# Designing a minibinder against a polyketide cyclase from Actinomycetota

Target sequence: MPHHARTEIVDAPPAAVFAILDDVTRAPEWLARCTQLDNLSGGPTAVGTQLRYHYKDGGRTGVMDGRVVAREQDHKLTNSFTDKMMDVTVDFDVEPGPTPRQTRLTHTITIGTKGFGKLLTPVINRQLPAQTEGAMTELKRLAESGG

Starting binder sequence: DQPVSFDSDGTDAQEERFIAIVRRGHREAAANPEGEAPAILAKYRRELQRATAEEGVSQPPEIVRALMYILRLLVKDHFHHN

Modelled complex:
Amino acid sequence: MPHHARTEIVDAPPAAVFAILDDVTRAPEWLARCTQLDNLSGGPTAVGTQLRYHYKDGGRTGVMDGRVVAREQDHKLTNSFTDKMMDVTVDFDVEPGPTPRQTRLTHTITIGTKGFGKLLTPVINRQLPAQTEGAMTELKRLAESGG
Amino acid sequence: DQPVSFDSDGTDAQEERFIAIVRRGHREAAANPEGEAPAILAKYRRELQRATAEEGVSQPPEIVRALMYILRLLVKDHFHHN
Repeated sequence: MPHHARTEIVDAPPAAVFAILDDVTRAPEWLARCTQLDNLSGGPTAVGTQLRYHYKDGGRTGVMDGRVVAREQDHKLTNSFTDKMMDVTVDFDVEPGPTPRQTRLTHTITIGTKGFGKLLTPVINRQLPAQTEGAMTELKRLAESGG
Repeated sequence: DQPVSFDSDGTDAQEERFIAIVRRGHREAAANPEGEAPAILAKYRRELQRATAEEGVSQPPEIVRALMYILRLLVKDHFHHN
């Protein structure tokens, strides 16, 4: 099962990092393939909040339905997304860094392929590290620039 | 919001047939120059259209689009890494 994890020290406090993660409207700013992330339930995010992830890849557009599966203010956000070909778990662990102004951020993506999506496992395994690290690079940049 | 790859009472055998067609297309494209990939993809699109019609799946165009998306990604991945 494809997965990749990356840990970085971010020069911003945990609350500032979490605020970016928790704001669905900002997802396109740091997720390269994301065109939009919707909170379908309305209101503040909570466990069970229904999400819709819109993506563009190679000129194709698509949608994955999702939900918030774990949320701990300033410490953890886990979302799951699904479509006909795969189940994706997106996890962030937000921990205090070496100083109160820094964060130790761990980002993990896990992908379960199903149906015809099983054909894509080798491509996913090859591409997932760069995608995970790219998201972390952009997220770190946003958080360090004052959000 | 339905989680399956197609809506018919499809069997593992139907899925295996379509998977096998995509794998053959990938192998054929990988065995030929990159400039021939569009013609090979068109050939396998037609084969998938025929196979999905023969199997009587509920949404043949959607299944063909999904499988051709996959085949195109496999071929692109081959030429970028080899």

All structures and outcomes described here were computed, and none has been confirmed by experiment.

## Helix 3 and the target's helical surface

The first design, I70W, was strongly disfavored by the calculation relative to the starting binder. In the binder's helix 3, I70 had rested against the target's M85, F116, L119 and L120. With tryptophan there, no reliable complex was predicted. Both side chains are hydrophobic, so the likely problem was size: the broad, rigid indole may not have fitted among these residues.

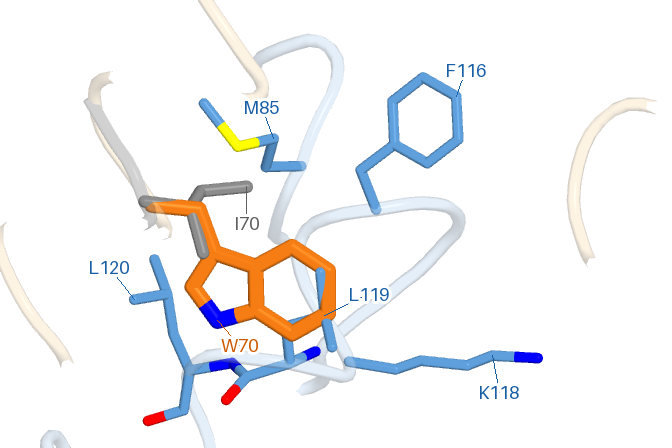
I70W overlaid on the earlier pose near target M85, F116, L119 and L120, with the old side chain gray, the new one orange and target residues blue. In every panel, a dashed line is a polar contact in that particular model; the text counts only contacts that most of the models share.

D77N, farther along helix 3, was favored and became the best design so far. The aspartate had touched target V123 and formed a salt bridge with target R126. Asparagine gave up the charge but lay against both residues, and its backbone hydrogen-bonded to R126. The pose also shifted, bringing binder L74 onto target P122. A neutral amide is less costly to bury than a carboxylate, which may have allowed a closer fit.

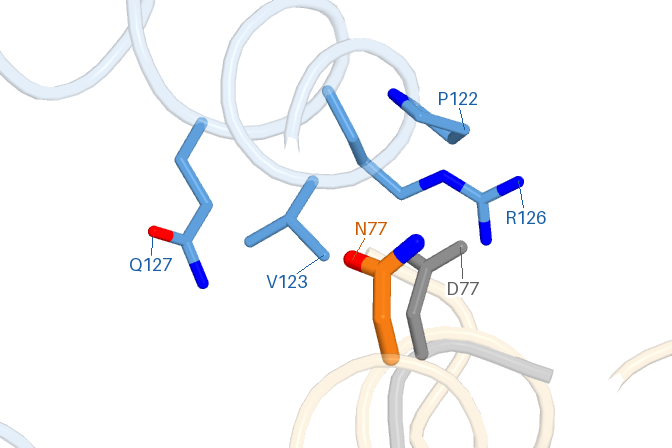
D77N beside target P122, V123, R126 and Q127.

## Helix 1 and the surroundings of target F116

Added to the N77 design, D1Q+V22W+I63V was heavily disfavored. D1, in the binder's opening loop, had no lasting contact, whereas V22 in helix 1 had met target L119 and I63 in helix 3 had met target F116. The new complex could not be modelled with confidence. Crowding by tryptophan or thinner packing by valine could have been responsible, but the effects were not separated.

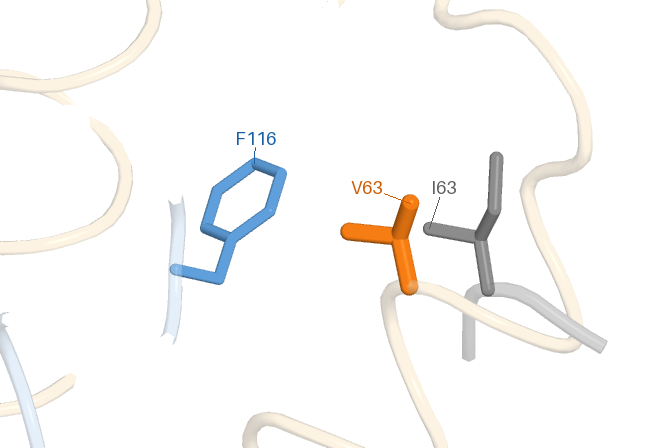
I63V next to target F116.

The calculation favored G25A+R27A, and both substitutions were carried forward. Neither of these helix 1 positions held a steady contact with the target before or after. Elsewhere, binder L74 gained contact with target L119, and binder H81 formed a hydrogen bond with target R126. Alanine suits a helix much better than glycine does, so a steadier helix 1 is a plausible indirect cause, although R27A may also have contributed.

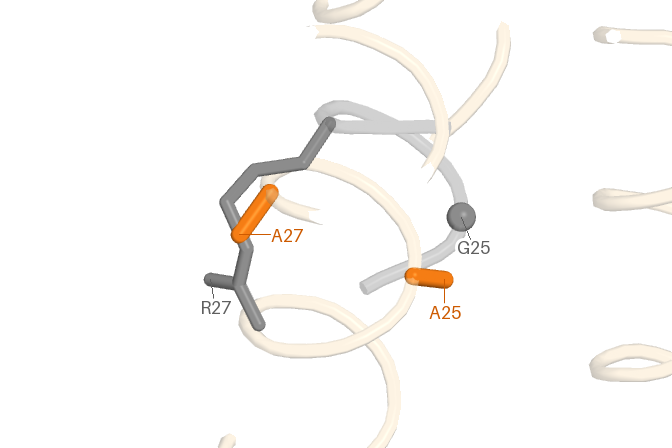
G25A+R27A, with no target residue near enough to be drawn.

G10L+Q14E+R65H was favored over the alanine-containing design and replaced it as the best design so far. Glycine 10, in the loop before helix 1, had made no persistent contact, but leucine reached target F116. Positions 14 and 65, in helices 1 and 3, stayed clear of the target, while binder P3 gained contact with target R60. Extra hydrophobic cover for the phenylalanine ring is an attractive explanation, though L10 was not tested alone.

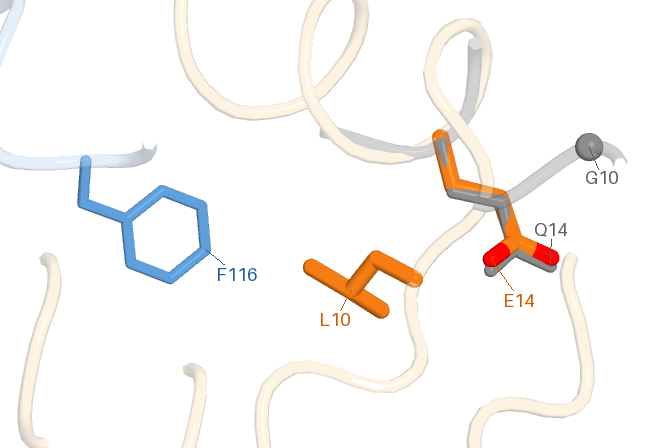
G10L+Q14E near target F116, with the old binder overlaid on the new pose.

Against this new reference, E15W+I63N was strongly disfavored. E15 in helix 1 had lain against target G115 and F116, and I63 had approached F116 from helix 3. No dependable pose emerged after the substitutions. One added a bulky ring and the other put a polar amide beside a nonpolar surface, so either could have disturbed the packing around F116.

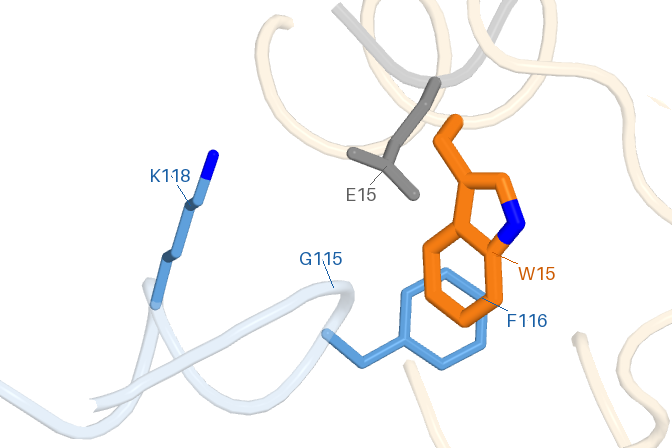
E15W near target G115, F116 and K118.

## Positions 74 and 77 and their neighbors on the target

S5V+N77L was also disfavored by a wide margin. S5, in the opening loop, had no regular partner. In the best design so far, N77 touched target V123 and R126 and hydrogen-bonded to both R126 and the backbone of target P122. The variant gave no trustworthy complex. Leucine is close to asparagine in size but cannot make side-chain hydrogen bonds, which makes it the likelier cause, without excluding S5V.

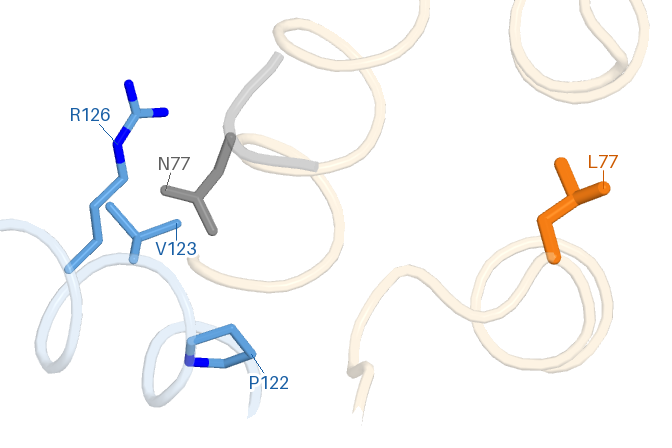
N77L overlaid on the earlier pose beside target P122, V123 and R126.

The calculation heavily disfavored I19M+L74F. In helix 1, methionine retained the isoleucine's contacts with target F116 and L119. At position 74, phenylalanine still met L119 but exchanged target P122 for V123. Binder N77 lost its packing against V123 and R126, and binder P3 left target R60. The larger ring may have displaced the nearby asparagine, although a cost from the more flexible methionine remained possible.

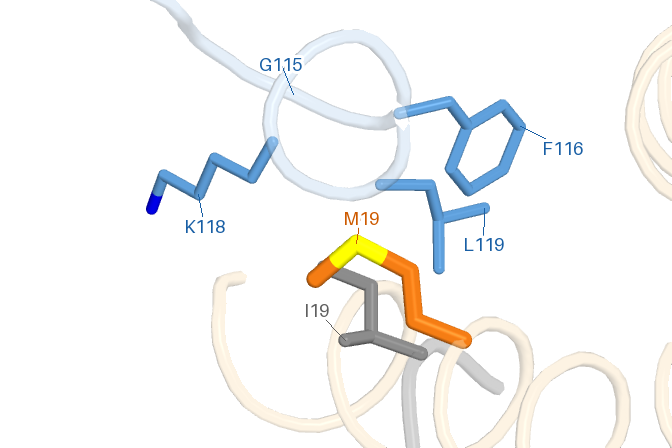
I19M among target G115, F116, K118 and L119.

N77Y on its own was disfavored, though less severely. Tyrosine lay against target V123, R126 and Q127 but reproduced none of the asparagine's hydrogen bonds. Binder L74 also came away from target L119 and P122. Reaching farther along the target evidently did not compensate, suggesting that this site suited a short polar group better than a large ring.

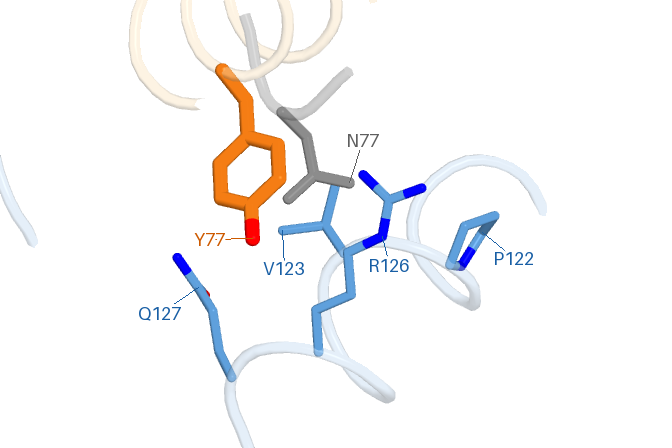
N77Y beside target P122, V123, R126 and Q127.

## The opening loop and the packing around target L119

P3F+V22P was strongly disfavored. Proline 3 had rested on target R60, whereas phenylalanine only grazed target M85. Proline at position 22 still touched target L119, yet binder E15 and F18 lost target F116, and binder L74 lost L119. New contacts from binder A66 to F116 and binder L73 to R60 did not make up the difference. Proline lacks the backbone NH needed within a helix and may have distorted helix 1, though the loop changed too.

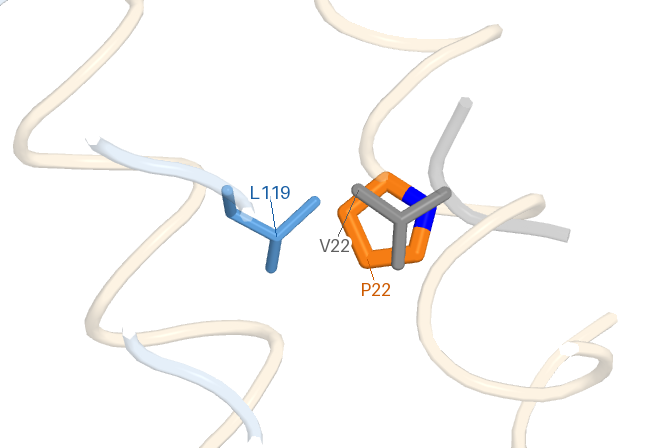
V22P next to target L119.

With L10S+L67M+L74M, the design was again sharply disfavored. Binder L10 in the loop and L67 in helix 3 had both contacted target F116, while L74 had covered target L119 and P122. No credible pose was found for the variant. Serine offers little nonpolar surface and methionine is more flexible than leucine, so the packing may have loosened in several places at once.

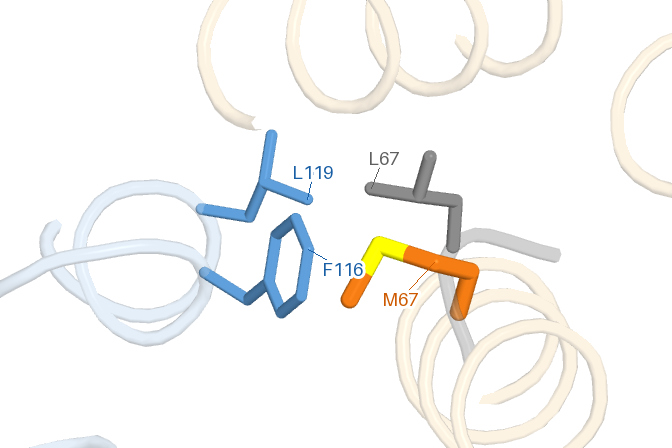
L67M near target F116 and L119.

The calculation disfavored D1E+R23Y by a large margin. Glutamate at the binder's N terminus brushed target R60, where aspartate had made no stable contact. In helix 1, tyrosine lay against target L119 just as arginine had. These small differences did not explain so large a decline.

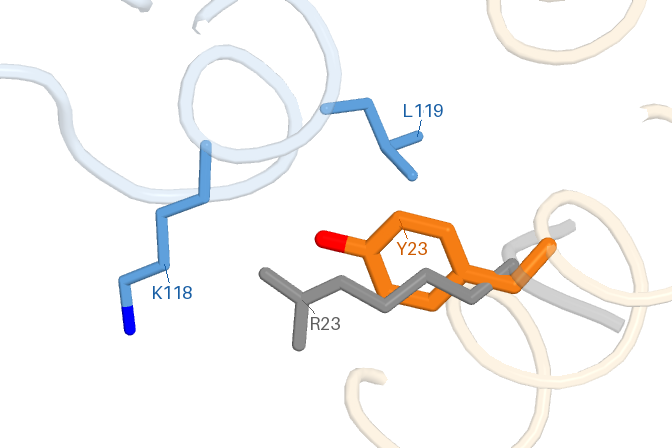
R23Y beside target K118 and L119.

L74A+K76R, both in helix 3, was heavily disfavored. Alanine gave up the leucine's contacts with target L119 and P122 and only skimmed target V123. K76 had lightly touched target R126, but arginine found no steady partner. Binder P3 and R23 also lost target R60 and L119, respectively. The missing hydrophobic bulk at position 74 was the more obvious suspect, although the pair was only tested together.

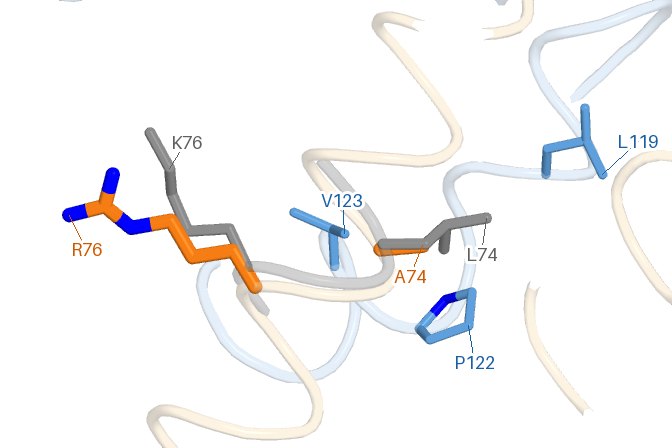
L74A+K76R near target L119, P122 and V123.

L74F+N77E was likewise strongly disfavored by the calculation. Phenylalanine touched target L119, L120 and V123 but left P122, and binder I70 lost its contact with L120. Glutamate replaced the asparagine's packing and hydrogen bonds with a salt bridge to target R126. The ring may have intruded on I70, and, as with the original D77, pairing charges with R126 seemed a poor exchange for the amide's fit.

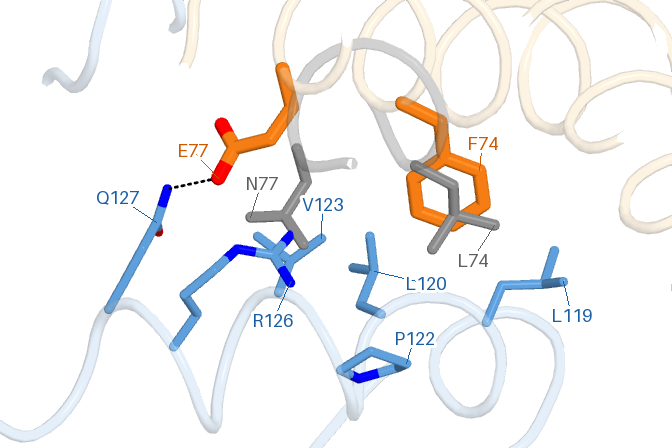
L74F+N77E among target L119, L120, P122, V123, R126 and Q127.

## Target R60, K84 and the rim of the F116 patch

The calculation was essentially indifferent to D7Q+Y69H, which was not carried forward. In the opening loop, D7 had only grazed target K84, while glutamine settled against K84 and F116. In helix 3, histidine kept the tyrosine's packing on target R60 but not its hydrogen bond. Binder P3 also left R60, and the backbone of binder F6 lost its hydrogen bond to K84. Gains and losses may have roughly cancelled.

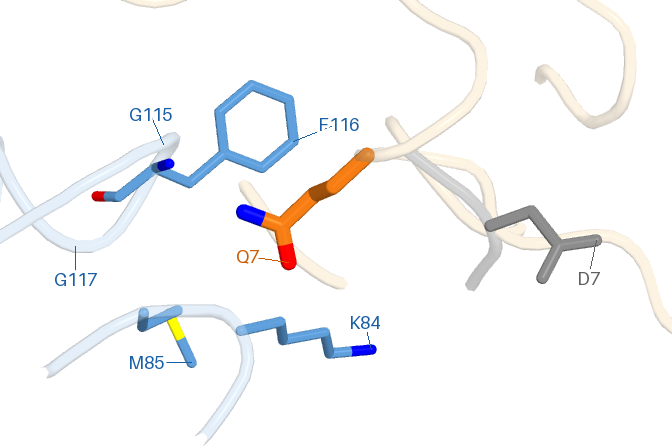
D7Q near target K84, M85 and F116, with the old binder overlaid on the new pose.

E15I was clearly disfavored. Isoleucine touched target G115 and F116, as glutamate had, while binder P3 lost target R60. The local contacts offered little explanation. A side chain branched close to the backbone may have fitted this part of helix 1 less well, and greater hydrophobicity alone brought no benefit.

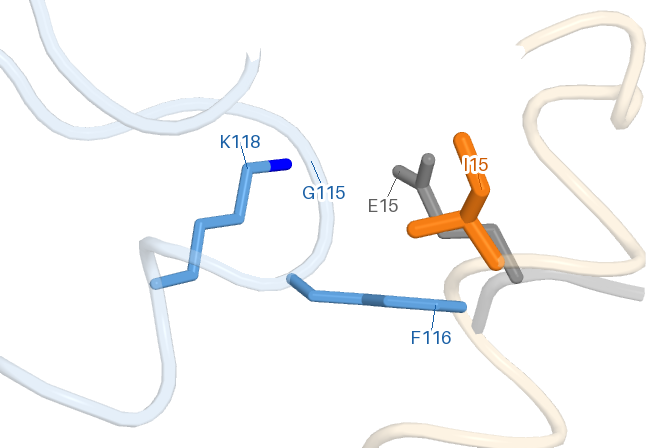
E15I near target G115, F116 and K118.

F6I was neither favored nor disfavored, and the best design so far kept its phenylalanine. Isoleucine preserved this loop position's contact with target F116, although the backbone hydrogen bond to target K84 disappeared. Neither that bond nor an aromatic ring appeared essential here.

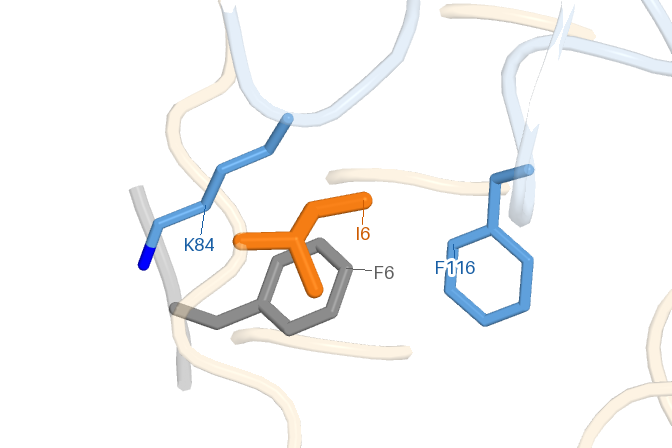
F6I beside target K84 and F116.

E16D+I19Y+V22D, all in helix 1, was strongly disfavored. E16 had formed a salt bridge with target K118, I19 had touched target F116 and L119, and V22 had touched L119. The prediction no longer placed the binder with any certainty. A shorter acid at 16, a bulkier ring at 19 and a charge against leucine at 22 were each plausible causes.

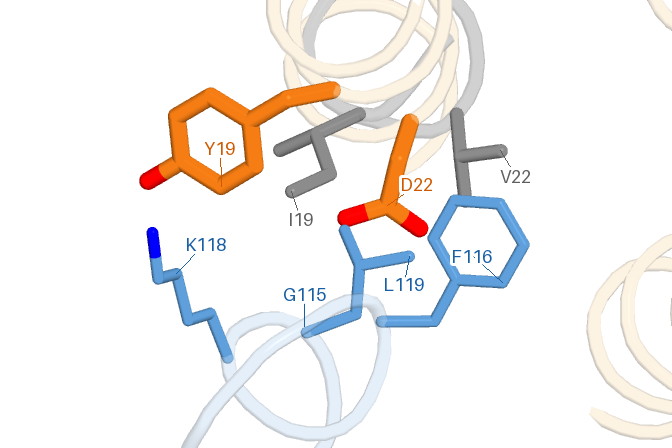
I19Y+V22D overlaid on the earlier pose near target G115, F116, K118 and L119.

## What the target asks of a binder

The best design overall carried G10L+Q14E+G25A+R27A+R65H+D77N. The calculation strongly favored it over the starting binder and predicted its interface with confidence.

Final binder sequence: DQPVSFDSDLTDAEEERFIAIVRRAHAEAAANPEGEAPAILAKYRRELQRATAEEGVSQPPEIVHALMYILRLLVKNHFHHN

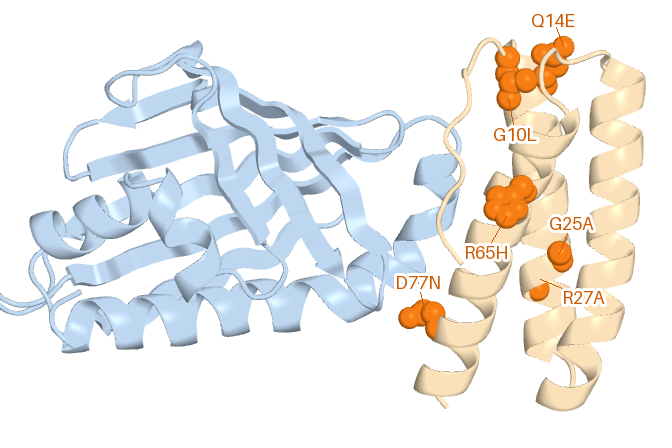
The final complex, with the target pale blue, the binder pale orange and side chains that differ from the start shown as orange spheres.

The predictions favored a close hydrophobic fit around target F116 and L119. Binder F6, L10, E15, F18, I19, I63 and L67 surrounded F116, while I19, V22, R23, I70 and L74 covered L119, with I70 also reaching target L120 and L74 reaching target P122. Medium-sized aliphatic side chains were preferred at 10, 19, 63, 67, 70 and 74, and valine at 22, although much of this evidence came from combined substitutions. Position 6 accepted either phenylalanine or isoleucine, whereas position 15 did better with glutamate than isoleucine.

At binder position 77, the predictions favored a small neutral amide, able to hydrogen-bond to target R126 and the P122 backbone while resting on V123. Binder H80 and H81 also lay against R126. Around the rim, binder E16 paired with target K118 and binder Y69 hydrogen-bonded to target R60, although neither contact was shown to be necessary. Away from the interface, the alanine pair at 25 and 27 was favored.

The predictions argued most directly against tryptophan at 70 and against tyrosine or aspartate at 77. Combined substitutions also cautioned against enlarging or shrinking L74, placing polar groups in the hydrophobic patch, and putting proline within helix 1. A larger side chain or a salt bridge was no guarantee of better predicted binding.